# Mutating a minibinder against the ribonuclease VapC

The target is an archaeal ribonuclease, VapC: MTETIVFDTEPLIAYLDDEPGSDTVEAWIDRVASGEVEGYVSPVTKTEVLYVGSRVGFRPGAVRASLERLEELGVTVSDPRACWDSAAALKEAYTMALGDAYALATADAVGGTLLVGADDDFDEVDADIVRFRDEPA

The starting design is a 92-residue minibinder: SKLSPEGRAVMNAASDIIYAEADDLFEEYFGEEVEEEELDEGDREDLIKILYFVIELALDEAEEVVLEEGIDDPEEVVALALEATKAYFAAQ

Co-folded model of the target and the binder:
């Protein structure tokens, strides 16, 4: 009944940097804030958003504040200890970044859908995903 | 976070300060490994993200001290976080 979404790095960067597709990410966040959807983010994903955000010119403190605002709206930070084994297995089995592996493991652990961007790496993964856009920015 | 708005501002300012040192911290903790193993760009980025993750754990520890003791100086928070970061890598 209640839909569950897990936010990957690319959607969150697109949201912060107002990239193409950001309106779709905002719509998911609004559904979390209303209670229609349960939303999750891995701490590893938050770390990747900090790193990528710094490269596009955001101050780390500003990114931290934005992520705290998402938590205030109802996005739950997952416990990485609950899925570290499956994340390690995913990273070894697939060519993917550590953050992507934790994001997939988190989605599996909570029984949710992973919100991803256009990355082709997810084309081959047998997982429940939804893309917020079809082309990279 | 259960911090007041002022405490959140202190933590966010501390985050700005400590991450400005990230390149130096990366060289300190991973420079030898990168050189010895001739790591590619993707492997280097994985190590950078590990550093960021450790820094976030250290900031979380420092945040608890801010909450309990009311620290209002971002530089003091950075000192706490750097000490926790150093302890993590020393245990490796």

Every structure and binding outcome described here is a computed prediction, not a measurement.

The site is mostly helical. Binder helix 1 lies over target P60 and G61 and reaches target R59 and E72. Binder helix 2 covers a largely nonpolar patch formed by target P43, T47, L50 and Y51, flanked by target R55 and R64. Each round mutates the running best, initially the starting design, and mutations carry forward only when a variant replaces it.

## The two contact helices

Round 1 changes R to K at position 8 and D to E at position 16. Binder R8 forms a salt bridge with target E72, while D16 pairs with target R59 and hydrogen-bonds to the backbone of target G61. Predicted binding is far weaker, with no reliable placement on the target. Both charges are preserved, so side-chain geometry probably matters at one position or both.

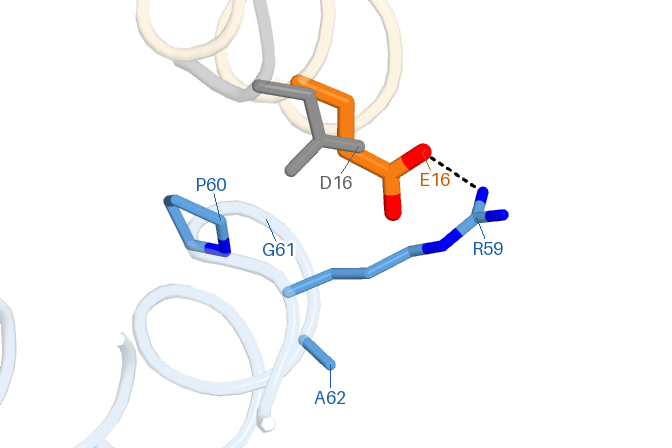
D to E at position 16, with the old side chain gray, the new one orange, and target R59, P60, G61 and A62 blue. Here and below, any dashes link polar atoms that lie close in one sampled model; the text counts only contacts that most of the models share.

Round 2 changes S to T at position 15, V to E at 34, Y to W at 52 and F to Y at 53. Binder S15 grazes target P60, G61 and R64, and V34 sits in a loop without lasting contact. Binder Y52 rests on target L50 and Y51, and F53 on target P43, V44 and T47. The variant is predicted to bind worse. T15 packs more closely, but W52 keeps only target Y51 and Y53 only target P43. Poorer aromatic packing may be responsible.

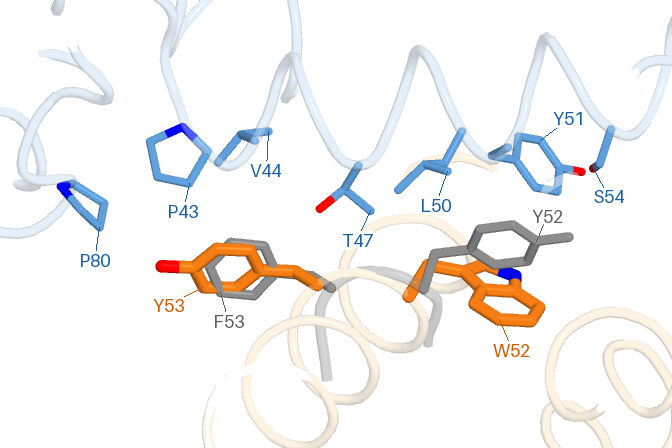
F to Y at position 53 and Y to W at 52, near target P43, T47, L50 and Y51.

Round 3 changes E to N at position 21, A to K at 22, L to E at 39 and Y to F at 52. Only binder Y52 has steady contacts, with target L50 and Y51. The result is a predicted loss. K22 reaches target Y51 and S54, but F52 leaves target L50 and binder E63 loses its salt bridge to target R64, which may outweigh the additions.

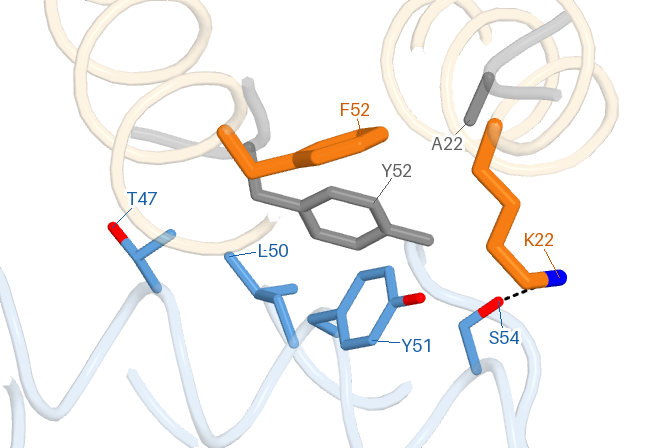
Y to F at position 52 and A to K at 22, near target L50, Y51 and S54.

## Around the target's arginines and Y51

Round 4 changes D to W at position 16, E to Q at 45, E to W at 56 and D to E at 60. Binder D16 pairs with target R59, E45 with target R55, and E56 and D60 with target R64. This design is predicted to bind far more weakly and finds no convincing position. Removing so much negative charge opposite arginines is a plausible cause, as is the added bulk.

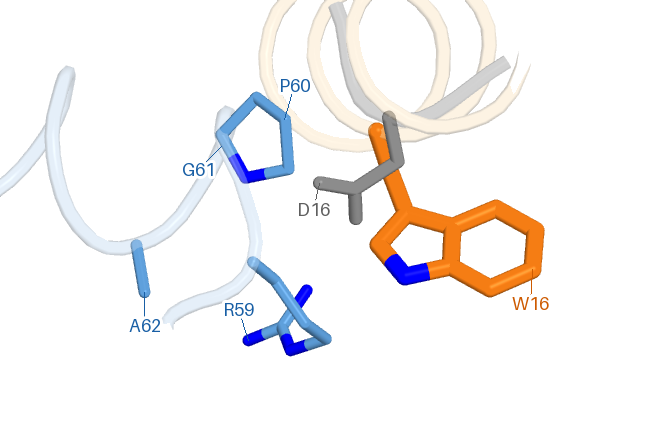
D to W at position 16, overlaid on the earlier pose beside target R59 and G61.

Round 5 changes R to F at position 8 and Y to I at 19, where the binder pairs with target E72 and packs against target P60, respectively. The variant is far inferior by the score, and its placement is uncertain. Phenylalanine cannot form the salt bridge, and isoleucine has no flat ring to lay against proline; either could matter.

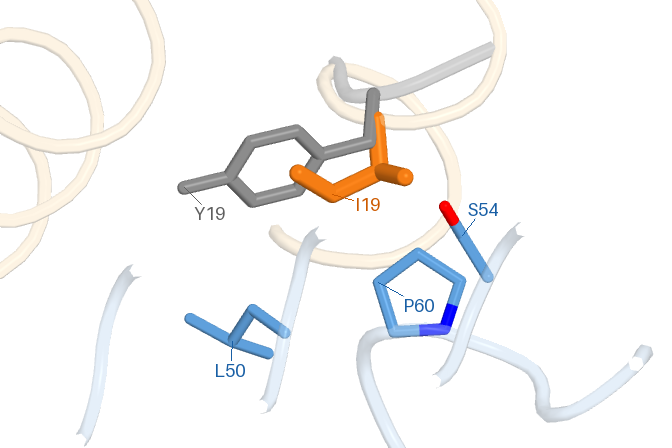
Y to I at position 19, overlaid on the earlier pose near target L50, S54 and P60.

Round 6 makes one mutation, D to V at position 16, the partner of target R59 and G61. The predicted loss is large, and no dependable complex emerges. Valine is close to aspartate in size but offers neither charge nor a side-chain hydrogen bond, suggesting that these polar interactions anchor helix 1.

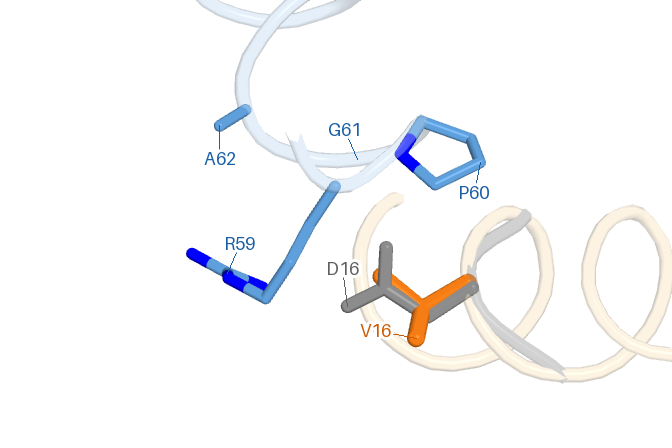
D to V at position 16, overlaid on the earlier pose beside target R59 and G61.

Round 7 changes D to Q at position 46, which has no steady contact, and Y to V at 52, which lies against target L50 and Y51. The design is predicted to bind much worse, with no settled binding mode. Valine may be too short to cover the patch, though the mutation at 46 could contribute.

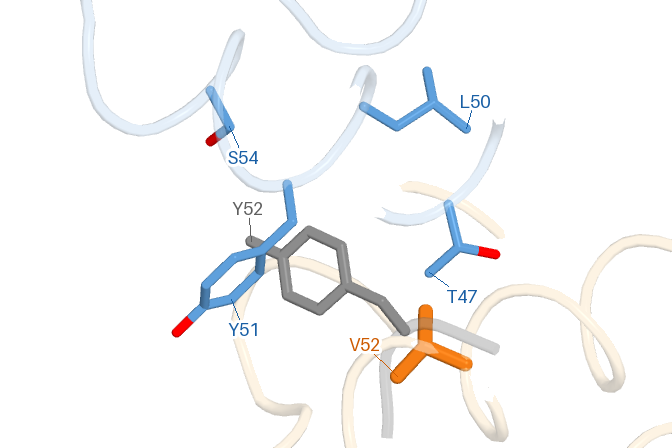
Y to V at position 52, facing target L50 and Y51.

Round 8 changes Y to A at position 19 and E to I at 56. Binder Y19 covers target P60, while E56 touches target L50 and pairs with target R64. Predicted binding is much weaker, and the interface is unresolved. Losing the ring or placing a beta-branched residue in helix 2 could each be costly.

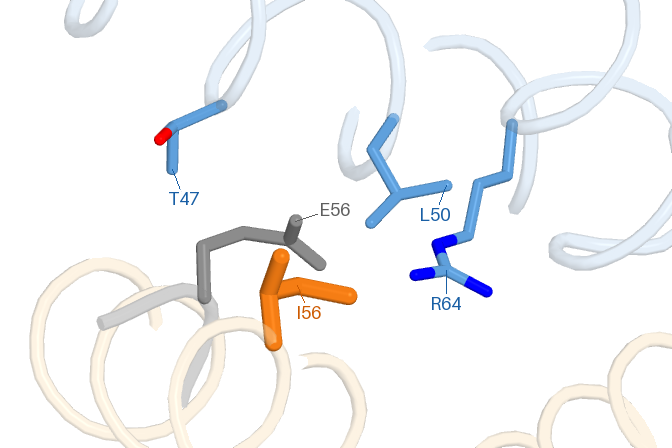
E to I at position 56, among target T47, L50 and R64.

Round 9 changes N to D at position 12, which rests on target G61. The variant is predicted to bind more weakly. D12 keeps that contact, while binder S1 gains a hydrogen bond to target E68 and F53 leaves target V44. These shifts do not clearly explain the result.

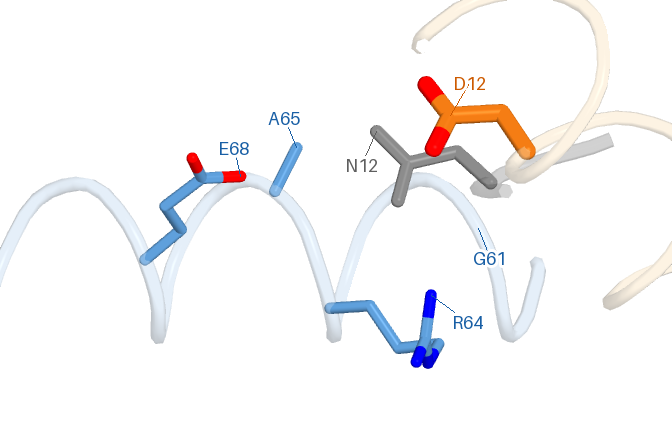
N to D at position 12, near target G61, A65 and E68.

## The face of helix 2 and its neighbors

Round 10 changes D to S at position 46, I to V at 48, Y to F at 52 and E to I at 56. Binder D46 has no stable partner, I48 and Y52 meet target Y51, Y52 and E56 meet target L50, and E56 pairs with target R64. A large predicted loss follows, without a trustworthy placement. Several packing residues change together, so the cause cannot be assigned.

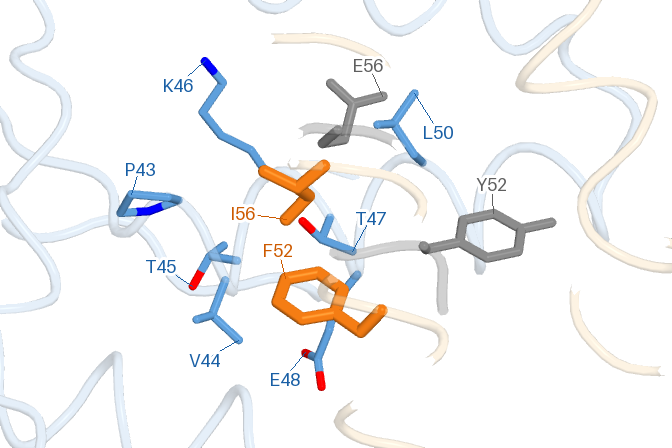
Y to F at position 52 and E to I at 56, overlaid on the earlier pose near target K46, T47 and L50.

Round 11 changes K to I at position 49. The lysine lies against target E48 and Y51 and forms a salt bridge with that glutamate. The variant is predicted to bind far more tightly and becomes the running best. I49 keeps both packing partners without the salt bridge, and binder D46 gains a hydrogen bond to the backbone of target L98. A nonpolar side chain probably suits this spot because it packs without the cost of stripping water from a charge.

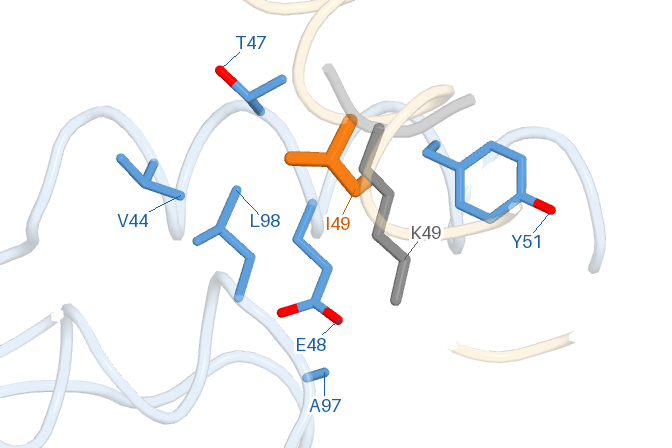
K to I at position 49, near target E48, Y51 and L98.

Round 12 changes S to Q at position 1, I to L at 49, Y to V at 52 and L to Y at 59. In the running best, S1 hydrogen-bonds to target E68, I49 touches target E48 and Y51, Y52 covers target T47, L50 and Y51, and L59 brushes target R64. Predicted binding is far weaker, leaving no clear bound arrangement. As in round 7, valine at 52 is a suspect, but it is not tested alone.

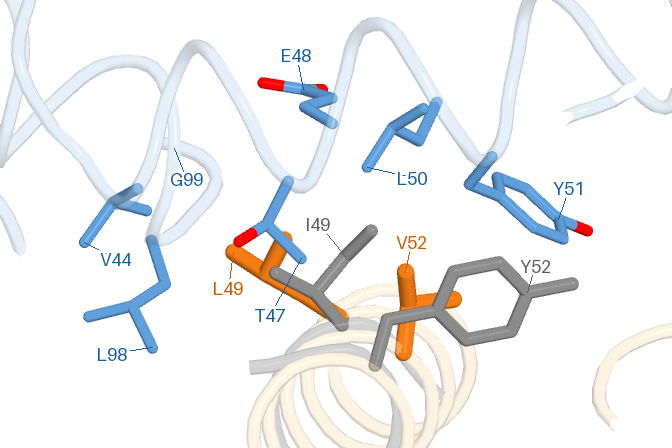
I to L at position 49 and Y to V at 52, facing target E48, L50 and Y51.

Round 13 changes D to Y at position 16, D to V at 46, F to R at 53 and E to Y at 56. Binder D16 holds target R59 and G61, and D46 now engages target K91 and L98. Binder F53 covers target P43 and T47, and E56 meets target L50 and R64. The design is far inferior by the score and cannot be placed reliably. Lost salt bridges and a new charge on a nonpolar patch are both likely liabilities.

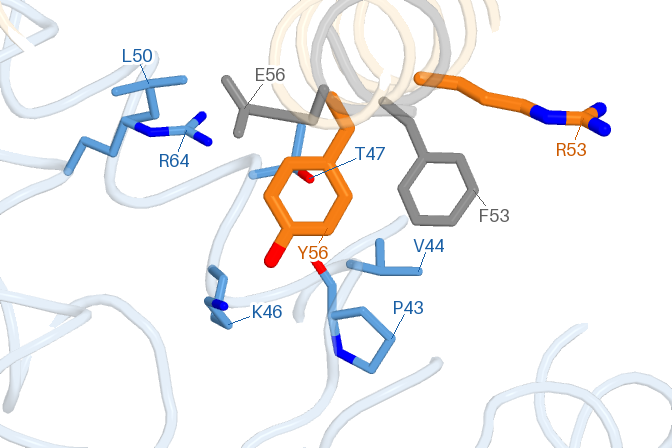
E to Y at position 56 and F to R at 53, overlaid on the earlier pose near target P43, T47, L50 and R64.

## Around target G61 and R64

Round 14 changes S to V at position 15, which lightly touches target P60, G61 and R64. Predicted binding is about the same, so the serine stays. V15 packs against those residues, but binder R8 loses target E72 and N12 loses target G61, perhaps cancelling the benefit.

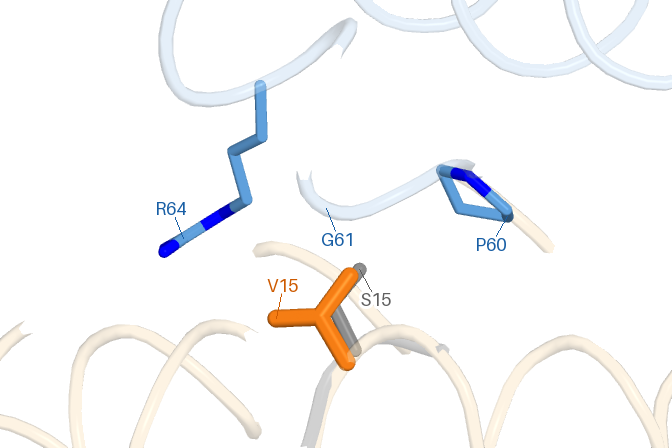
S to V at position 15, beside target P60, G61 and R64.

Round 15 changes N to E at position 12, A to E at 22, V to E at 34 and F to Y at 53. Binder N12 touches target G61 and F53 touches target P43 and T47, while the others lack steady contacts. The variant is predicted to bind better, and all four mutations carry forward. E12 pairs with target R59 and packs against target G61 and A65, and E22 pairs with target R55. E34 remains unengaged, and Y53 keeps target P43. The new salt bridges are a plausible explanation, though no mutation is isolated.

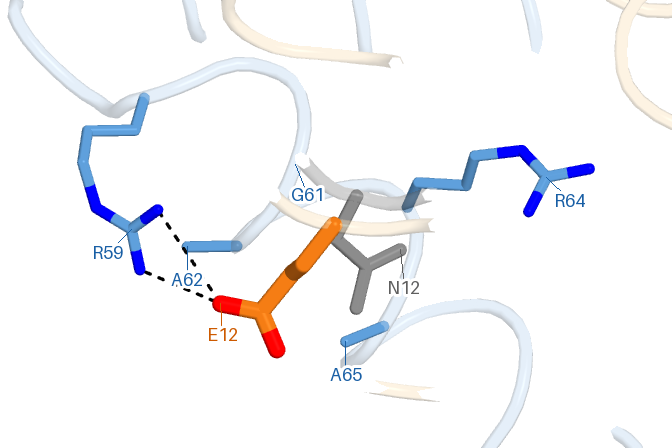
N to E at position 12, near target R59, G61 and A65.

Round 16 changes I to L at position 48, which touches target Y51, and E to L at 56, which touches target L50 and pairs with target R64. This is a predicted gain, and the variant becomes the running best. L48 stays on target Y51, while L56 nestles against target K46, L50 and R64. Packing against the hydrocarbon stems of lysine and arginine may repay the lost salt bridge. Leucine also suits a helix better than isoleucine, so position 48 could contribute.

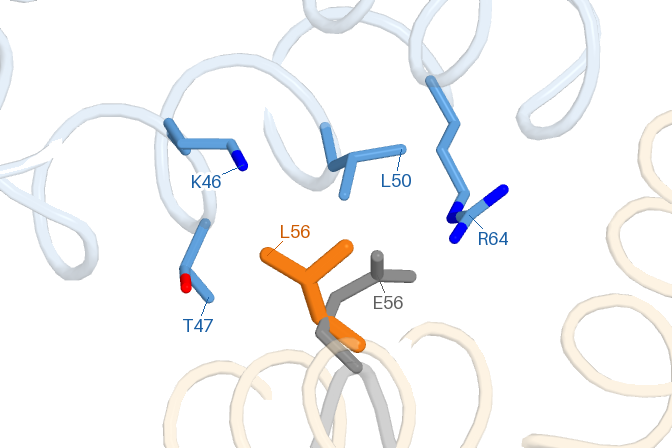
E to L at position 56, among target K46, L50 and R64.

Round 17 changes D to Y at position 16, where the aspartate still holds target R59 and the backbone of target G61. The design is predicted to bind far worse, with no credible complex. Even with binder E12 available to target R59, a bulky neutral ring apparently cannot stand in for the small acid.

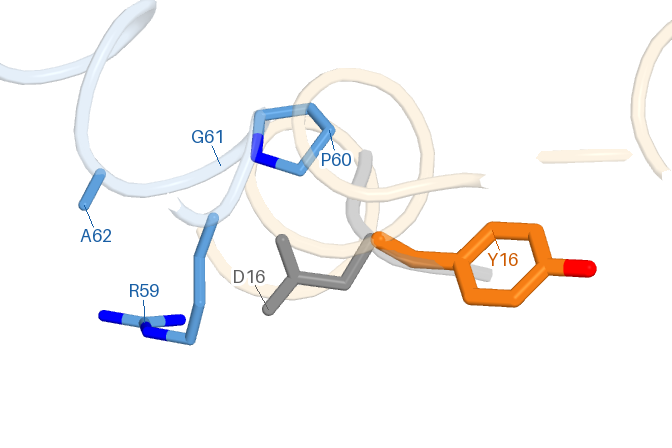
D to Y at position 16, overlaid on the earlier pose beside target R59 and G61.

Round 18 changes S to Q at position 15, which skims target P60, G61 and R64. Predicted binding is much weaker, and the binder's position becomes uncertain. Since valine is tolerated in round 14, the longer glutamine may crowd a tight space.

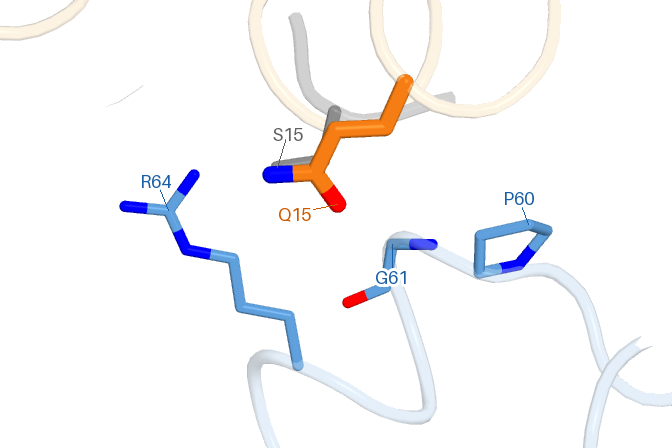
S to Q at position 15, beside target P60, G61 and R64.

## The whole interface

The best design overall comes from round 16: SKLSPEGRAVMEAASDIIYAEEDDLFEEYFGEEEEEEELDEGDREDLLIILYYVILLALDEAEEVVLEEGIDDPEEVVALALEATKAYFAAQ

It carries E12, E22, E34, L48, I49, Y53 and L56. Its interface is modelled with confidence, and it is predicted to bind far better than the starting design.

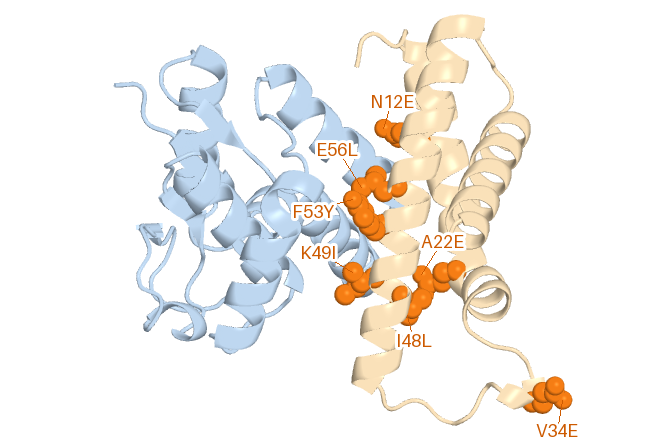
The final complex, with the target pale blue, the binder pale orange and the side chains that differ from the start as orange spheres.

On binder helix 1, the predictions favor aspartate at 16, facing target R59 and the backbone of target G61; every variant that replaces it fares far worse. They also favor keeping R8 opposite target E72, Y19 on target P60 and a small residue at 15. Glutamates at 12 and 22 reach target R59 and R55, whereas the shorter aspartate at 12 is a predicted loss.

On binder helix 2, the predictions favor a nonpolar face: isoleucine at 49 most clearly, along with leucines at 48 and 56, tyrosine at 52 and an aromatic ring at 53, covering target P43, T47, L50 and Y51. Acids at 60 and 63 pair with target R64. Much of this evidence comes from combined mutations, but it argues against shrinking the rings at 19 and 52, placing a long side chain at 15, or assuming that every salt bridge is worth more than nonpolar packing.